Fitting a nanobody to the DnaA C-terminal domain

A tyrosine projects from a helix of the target, one turn from a small alanine and close to a histidine, a leucine and several basic side chains. The target is a chromosomal replication initiator DnaA C-terminal domain-containing protein from Bacteroidales, possibly just one domain of it, and the binder is a nanobody. All structures and outcomes described here were computed, and none was measured.

Target sequence: MIMINEVSKKTGIPVNDLLGKSRKHEVSCVRQLYYKLLKEKTGFSTAKVAELCSRNHATVLYGIRKVNDMLQIGDKYAVRMWNKIKDLEA

Starting nanobody: QVQLQESGGGLVQAGGSLRLSCAASGNIDNIVVEGWYRQAPGKERELVASILTPRYTYYADSVKGRFTISRDNAKNTVYLQMNSLKPEDTAVYYCAAYDEEILASDDADGEDEAYWGQGTQVTVSS

In silico complex, binder last:
Amino acid sequence: MIMINEVSKKTGIPVNDLLGKSRKHEVSCVRQLYYKLLKEKTGFSTAKVAELCSRNHATVLYGIRKVNDMLQIGDKYAVRMWNKIKDLEA
Amino acid sequence: QVQLQESGGGLVQAGGSLRLSCAASGNIDNIVVEGWYRQAPGKERELVASILTPRYTYYADSVKGRFTISRDNAKNTVYLQMNSLKPEDTAVYYCAAYDEEILASDDADGEDEAYWGQGTQVTVSS
Repeated sequence: MIMINEVSKKTGIPVNDLLGKSRKHEVSCVRQLYYKLLKEKTGFSTAKVAELCSRNHATVLYGIRKVNDMLQIGDKYAVRMWNKIKDLEA
Repeated sequence: QVQLQESGGGLVQAGGSLRLSCAASGNIDNIVVEGWYRQAPGKERELVASILTPRYTYYADSVKGRFTISRDNAKNTVYLQMNSLKPEDTAVYYCAAYDEEILASDDADGEDEAYWGQGTQVTVSS
């Protein structure tokens, strides 16, 4: 999986939780930031990101919108986690 | 509790255009993502286009530049404008809609959780 071990290491969220179905806010937030990171660093479509993560395309589309909104309003956790991973390279 | 009605399918010559409509009714307040899928005989259903209004859209590579998805919020209707149609576009086209709570559930198989229309046939002759 592209960059997932680096994301896990920098955020403290286990790989299994990033690929899993945990609804914990901190896990869900980092998972959605991972979708954003994949799309931005690879140029993949949301459909390709969804395929790679074994997710429905609609879930990825919604997740990227949600985390972009959180970053725009300055959500402290989202900003802190994004700053840890945003410079990773594919 | 959400009903989707497709219309606008039919027979058209290659190079022609069709506009599909998907009117939503019922308890629609939480619908956040709509999309068009298609299924040709003997093939798996594939995602064609989707929209999260107003600015998040997706198009399959096979239809980019030819198809446009849009939404009329006043009519609760999603459109698929299909231009430059090819025989390989022949399929039954299905409208799908997703509730926000379903998408927030982290379910990997969210297509099974969508509301679906009954489908409309598009046939493109050479």

Numbering runs sequentially along each chain, without an antibody scheme. Target residues are labelled as such, and all others are the binder's.

At the start, E100 and L103 in CDR3 met that tyrosine, target Y62, while V33, Y98 and L103 surrounded target A58. In CDR2, L52 and Y56 lay against target L61 and R65. Each candidate was made from the incumbent, the best design so far, and compared with it. Mutations were carried forward only when a candidate became the incumbent.

The first candidate carried Y56V, S105P and A108S, and computed binding went down. Y56 had rested on target L61 and R65 and hydrogen-bonded to target N68, whereas the shorter valine reached only the leucine. In CDR3, P105 traded a backbone hydrogen bond to target R23 for contact with target S28, and S108 stayed peripheral. Neighbouring D106 switched its salt bridge from target R31 to R23.

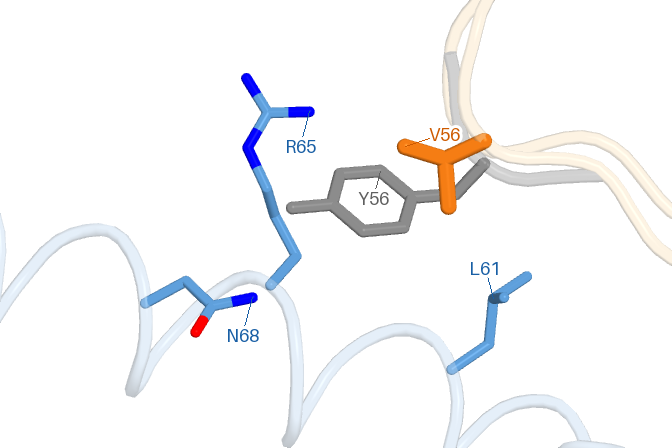
Y56V is shown with target L61, R65 and N68, with the old side chain gray, the new one orange and target residues blue. In every panel, a dashed line is a polar contact in that particular model; the text counts only contacts that most of the models share.

V33I, Y98I, L103G and S105G together were predicted to be severely damaging. The nanobody could not be placed reliably, so its new contacts are unknown. Isoleucine cannot make Y98's hydrogen bond to target N56, and glycine cannot supply L103's packing against target A58 and Y62, so either loss may have mattered.

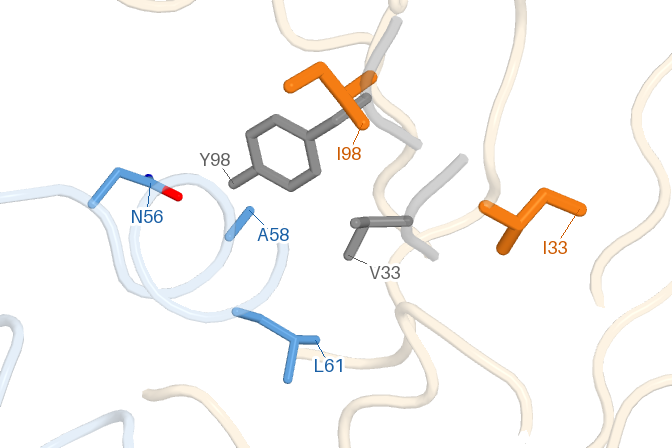
Y98I and V33I are overlaid on the earlier pose, beside target N56, A58 and L61.

The next candidate combined Y56R, Y98V, L103G and A104P and was strongly disfavored by the calculation. No dependable complex emerged. Side chains that had covered the target helix were replaced in both CDR2 and CDR3, and the new arginine may have been repelled by target R65.

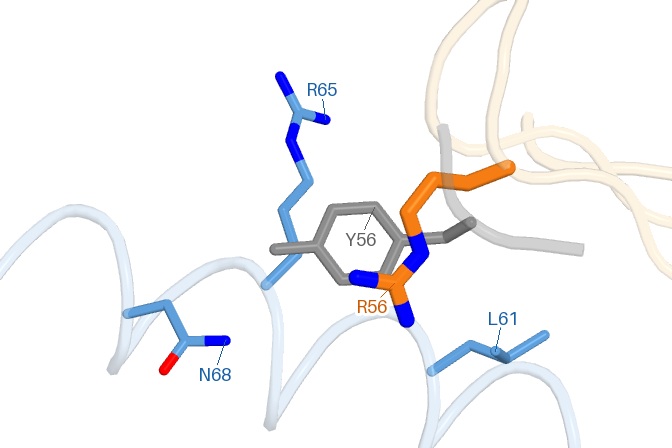
Y56R appears with target L61, R65 and N68.

With S50E, Y56M, Y98E and L103I, computed binding fell steeply, and the docking was uncertain. S50 in CDR2 had hydrogen-bonded to target H57, and Y98 had lain against target N56 and A58. Glutamates there might have buried charge without a good partner, though no single mutation could be blamed.

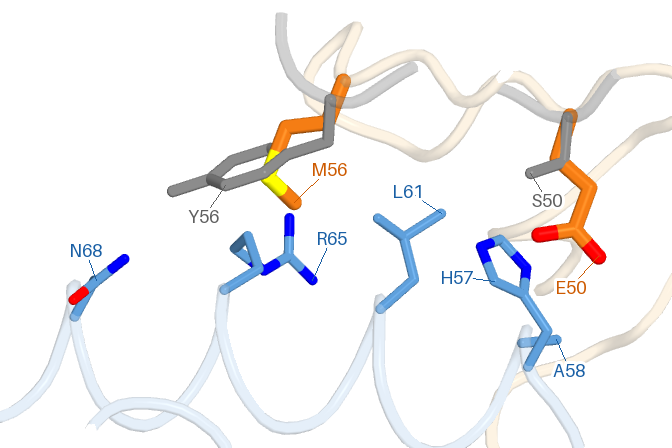
Y56M and S50E are overlaid on the earlier pose, near target H57, L61, R65 and N68.

Y56D, Y58F and G110F were predicted to weaken binding. D56 formed a salt bridge with target R65 but gave up the tyrosine's packing and its bond to target N68, suggesting that charge was a poor substitute for the ring. F58 kept its contacts with target S45, A47 and H57, while F110 in CDR3 found no lasting partner.

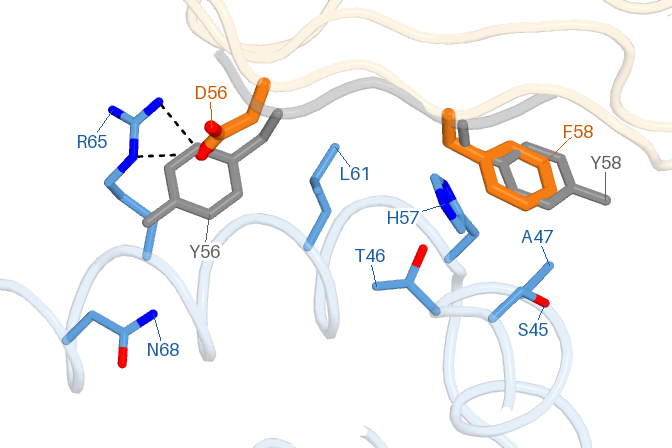
Y58F and Y56D are shown with target S45, A47, H57, L61, R65 and N68.

V32E, E100K and D106E were predicted to strengthen binding, and this candidate became the incumbent. E106 in CDR3 kept the salt bridge to target R31 while adding a hydrogen bond to target S28 and packing against target R31 and T59, plausibly through its extra methylene. In CDR1, E32 settled against target Y62, which valine had only grazed. The gain came even though K100 largely let go of that tyrosine and S105 lost its backbone bond to target R23.

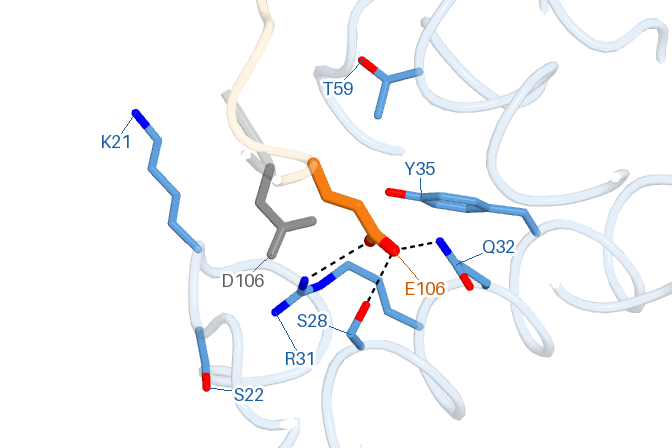
D106E is shown among target S28, R31, Q32 and T59.

Computed binding went down with E32F, K100E, E106G and A108P. F32 still lay against target Y62, and position 100 remained marginal. G106 took over the backbone hydrogen bond to target N56 that A108 had made in the incumbent, while P108 leaned on target S54 and R55. A likely cost was the loss of E106's bonds to target S28 and R31.

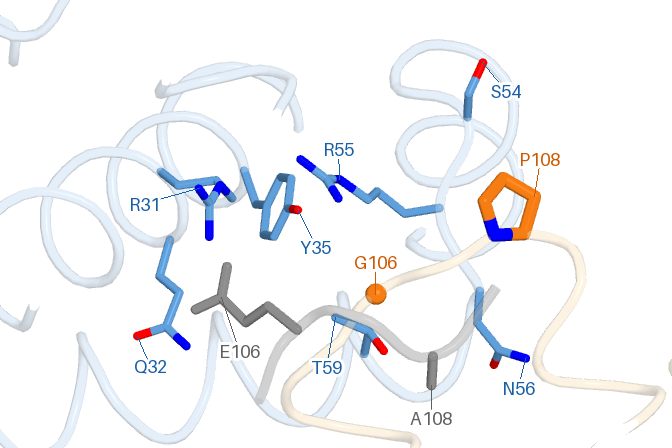
E106G and A108P appear with target R31, S54, R55, N56 and T59.

The pair V33I and A108D was heavily disfavored by the calculation. V33 in CDR1 had touched target A58, and A108 in CDR3 had bonded to the backbone of target N56. Both replacements were larger, but without a trustworthy structure the contacts did not explain the drop.

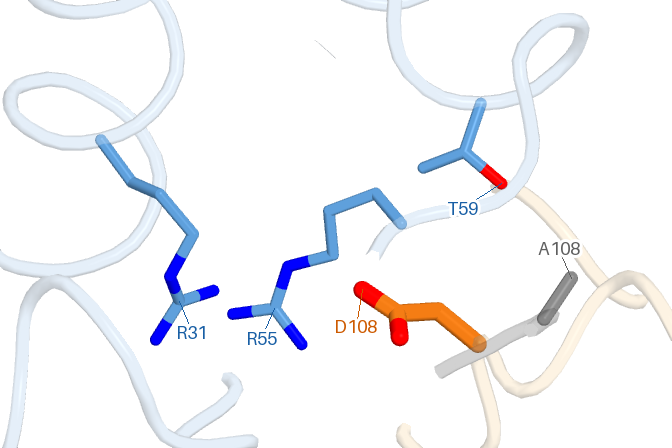
A108D is overlaid on the earlier pose, beside target R31, R55 and T59.

A candidate bearing V33K, Y56R and G110R was predicted to weaken binding greatly, and it had no well-defined placement. Every mutation brought positive charge toward a site already rich in arginine and lysine, so repulsion is a reasonable inference. Lysine also replaced a nonpolar contact with target A58.

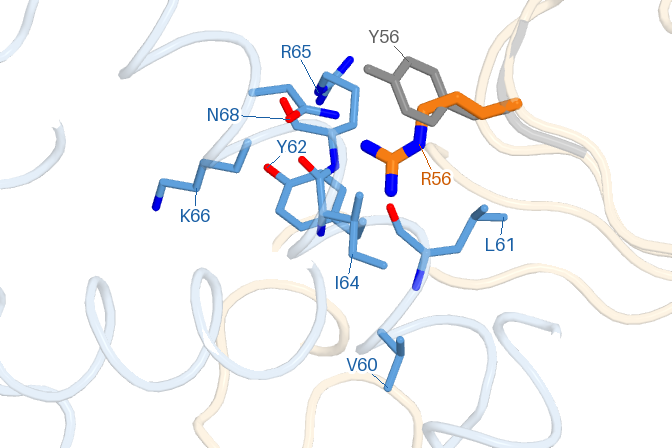
Y56R is overlaid on the earlier pose, near target L61, R65, K66 and N68.

When V33I was paired with D112S, computed binding again fell sharply, leaving no reliable model. D112 in CDR3 had made no persistent target contact, and isoleucine added only one carbon beside target A58. The old contacts offered no clear explanation.

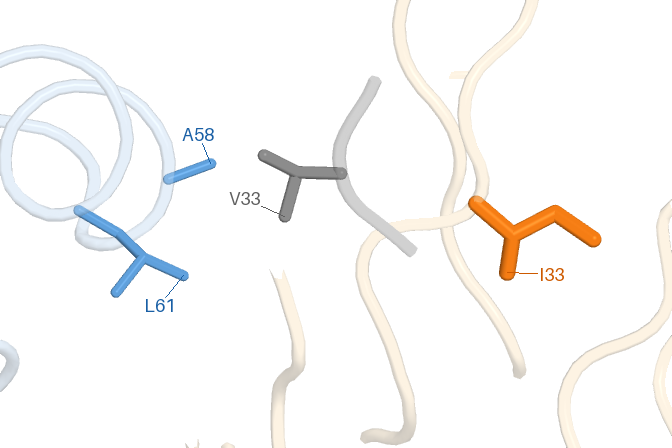
V33I is overlaid on the earlier pose, next to target A58 and L61.

Y56D, Y98L, A108V and D109H were predicted to be very damaging. The resulting arrangement was uncertain, but the mutations removed the tyrosines that had covered target L61 and A58, along with the CDR3 aspartate that had paired with target K21. Lost packing and lost charge attraction may both have contributed.

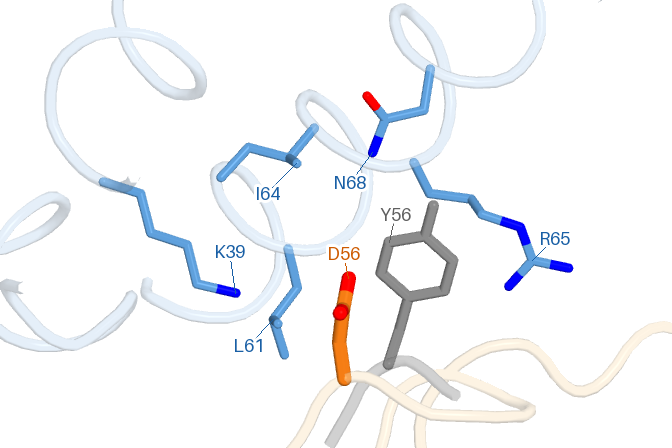
Y56D is shown with target L61, I64, R65 and N68.

E34M, A104D, A108D and E113Y were favored by the calculation and passed into a new incumbent. A104 had only brushed target Y62, whereas D104 packed against it, hydrogen-bonded to it and formed a salt bridge with target K66. D108 hydrogen-bonded to target T59 and the backbone of target N56. M34 made no consistent contact and Y113 only skimmed target N56, so the aspartates, well suited to these hydrogen-bond donors, seem the likeliest contributors. A108D had earlier belonged to a disfavored pair, a warning against judging one mutation by its group.

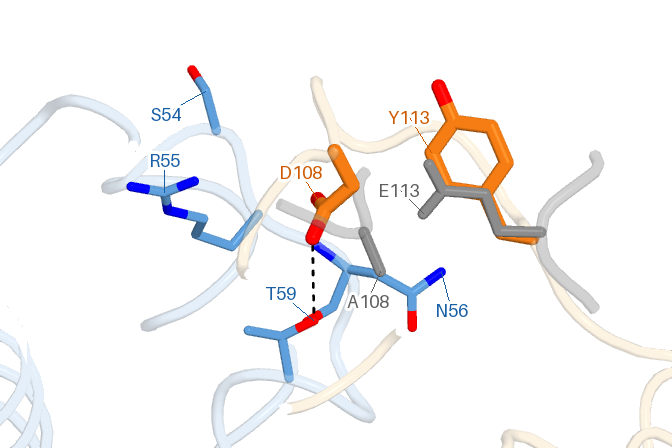
A108D and E113Y appear with target S54, R55, N56 and T59.

Y56K, S105N, D112Y and Y113E sent computed binding far down, and no convincing complex formed. The mutated CDR3 residues had made only glancing contacts, while Y56 had spanned target L61, I64 and R65 and bonded to target N68. Exchanging that ring for a positive charge beside an arginine was the most plausible cause.

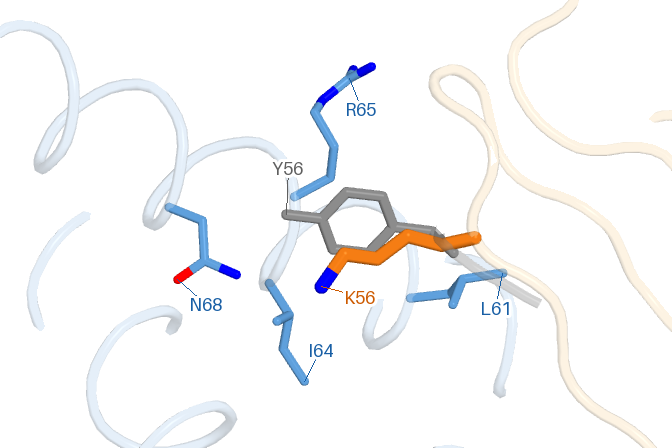
Y56K is overlaid on the earlier pose, with target L61, I64, R65 and N68.

V33I with T53S was predicted to be advantageous, and this candidate took over as incumbent. Valine had reached only target A58, but isoleucine also met target L61 and Y62, apparently filling the nonpolar patch more fully. Position 53 in CDR2 had no stable contact before or after, and Y113 replaced Y98 against target N56. Since earlier candidates with V33I had been strongly disfavored, its value probably depended on the surrounding sequence.

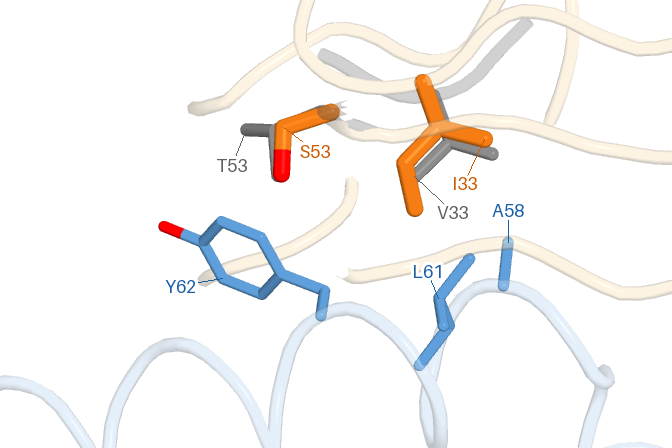
V33I and T53S are shown with target A58, L61 and Y62.

E32F, D104A, E106G and D108P were predicted to weaken binding substantially. Each removed an acid, and the salt bridges to target R65, K66, R31 and R55, respectively, disappeared. Hydrogen bonds from Y37 to target H57 and from Y113 to target T59 went too. F32 and A104 still lay against target Y62, which suggests that packing alone could not replace the polar network.

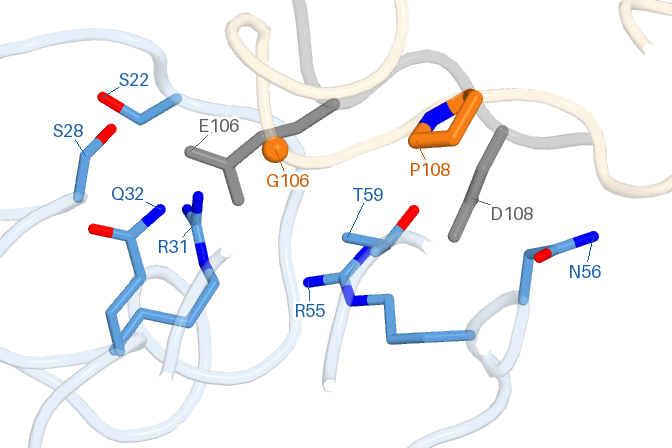
D108P and E106G appear among target S28, R31, R55, N56 and T59.

The CDR3 mutations D108Y and D109Q were disfavored by the calculation. D108 had held target R55, N56 and T59 through a salt bridge and hydrogen bonds, but the bulky, neutral tyrosine merely grazed them. Q109 lost the salt bridge to target K21, as did the unmutated D107. Y98 regained its contacts with target N56, evidently without making up the difference.

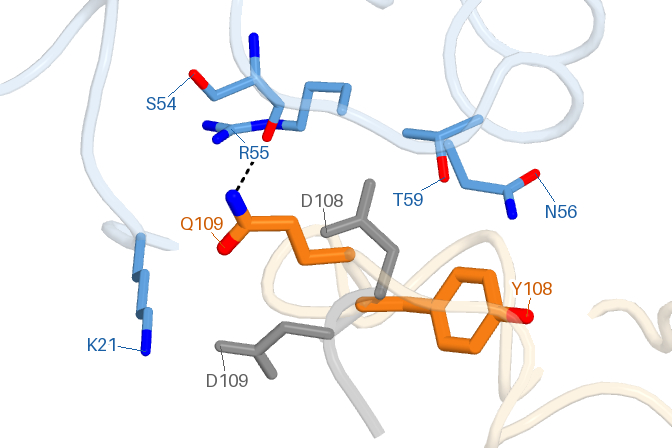
D108Y and D109Q are shown with target K21, R55, N56 and T59.

With Y56D and Y98L, computed binding dropped a long way, and the nanobody's position became unreliable. Y56 had engaged target L61, R65 and N68, and Y98 had rested on target H57 and A58. The smaller replacements presumably could not cover the same stretch of helix, even with the CDR3 acids intact.

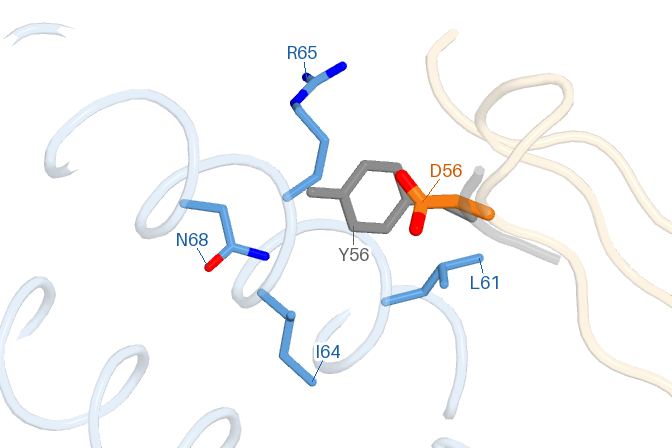
Y56D is overlaid on the earlier pose, beside target L61, I64, R65 and N68.

Y56L, Y98T, E106H and Y113Q were predicted to be highly damaging, and no credible binding mode was found. Besides the rings at 56 and 98, this candidate gave up the carboxylate that had bonded to target S28 and R31 and the tyrosine that had met target N56 and T59. Their separate costs could not be resolved.

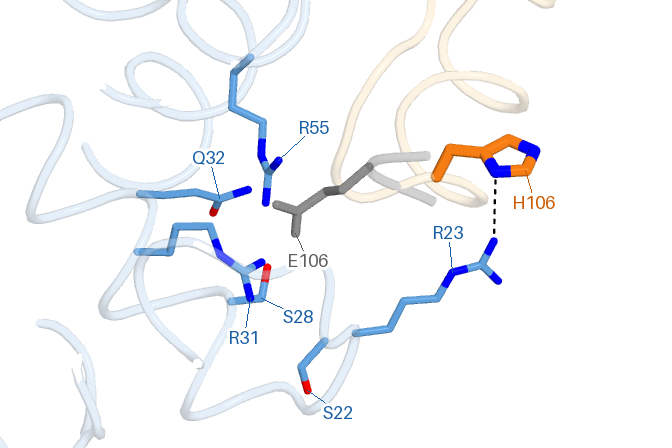
E106H appears with target R23, S28, R31 and R55.

D104G, D107N and D108E were strongly disfavored by the calculation. E108 preserved the aspartate's bonds to target R55, N56 and T59. However, G104 lost its hold on target Y62 and K66, and neutral N107 no longer paired with target K21, making these the likelier causes. E32's packing on target Y62 and the hydrogen bonds from Y37 and E106 to target H57 and S28 also vanished, perhaps because glycine loosened the loop.

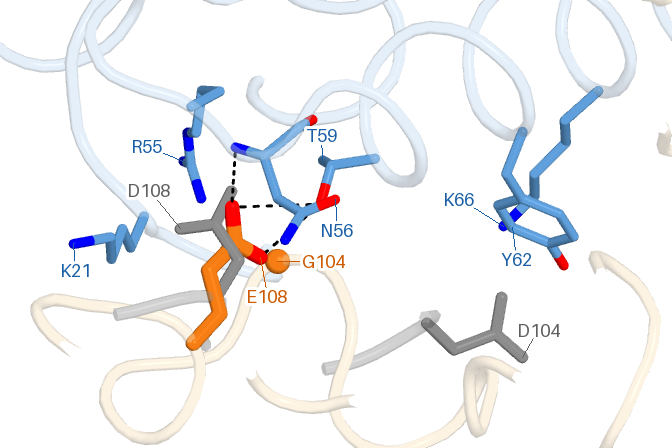
D108E and D104G are shown with target K21, R55, N56, T59, Y62 and K66.

The best design overall was the incumbent established by V33I and T53S, which also carried V32E, E34M, E100K, A104D, D106E, A108D and E113Y. Its computed binding was far better than that of the starting nanobody, and its interface was predicted with confidence.

Final nanobody: QVQLQESGGGLVQAGGSLRLSCAASGNIDNIEIMGWYRQAPGKERELVASILSPRYTYYADSVKGRFTISRDNAKNTVYLQMNSLKPEDTAVYYCAAYDKEILDSEDDDGEDYAYWGQGTQVTVSS

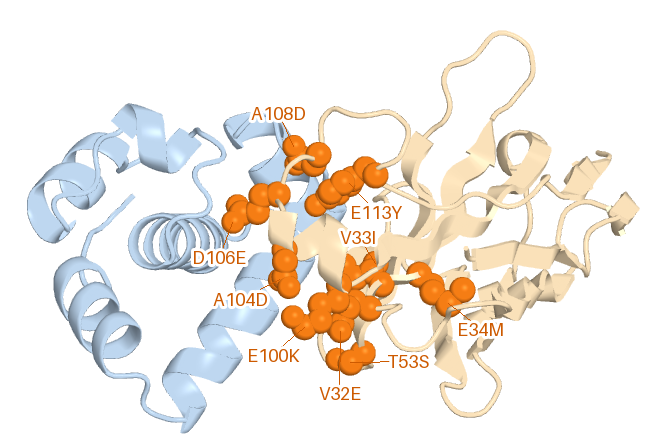
The whole final complex is shown with the target pale blue, the binder pale orange and side chains that differ from the start as orange spheres.

For this target, the predictions favored a binder that covers target A58, L61 and Y62 with nonpolar and aromatic side chains: leucines at 52 and 103, tyrosines at 56 and 98 and, in a suitable background, isoleucine at 33. Beside this core, Y37, L47 and S50 held target H57, and Y113 met target N56 and T59. Around it, the predictions favored acids matched to the basic rim, with E32 facing target R65, D104 facing target K66, E106 facing target R31, D108 facing target R55, and D107 and D109 facing target K21.

The calculations disfavored every candidate that replaced Y56 or Y98, put glycine at 103, 104 or 106, or neutralized a salt-bridging CDR3 acid. Positive charge at 33 or 56 also appeared only in disfavored candidates, although lysine was accommodated at the marginal position 100. Because mutations always came in groups, these preferences are inferences, but together they point to an intact aromatic and aliphatic core ringed by carboxylates.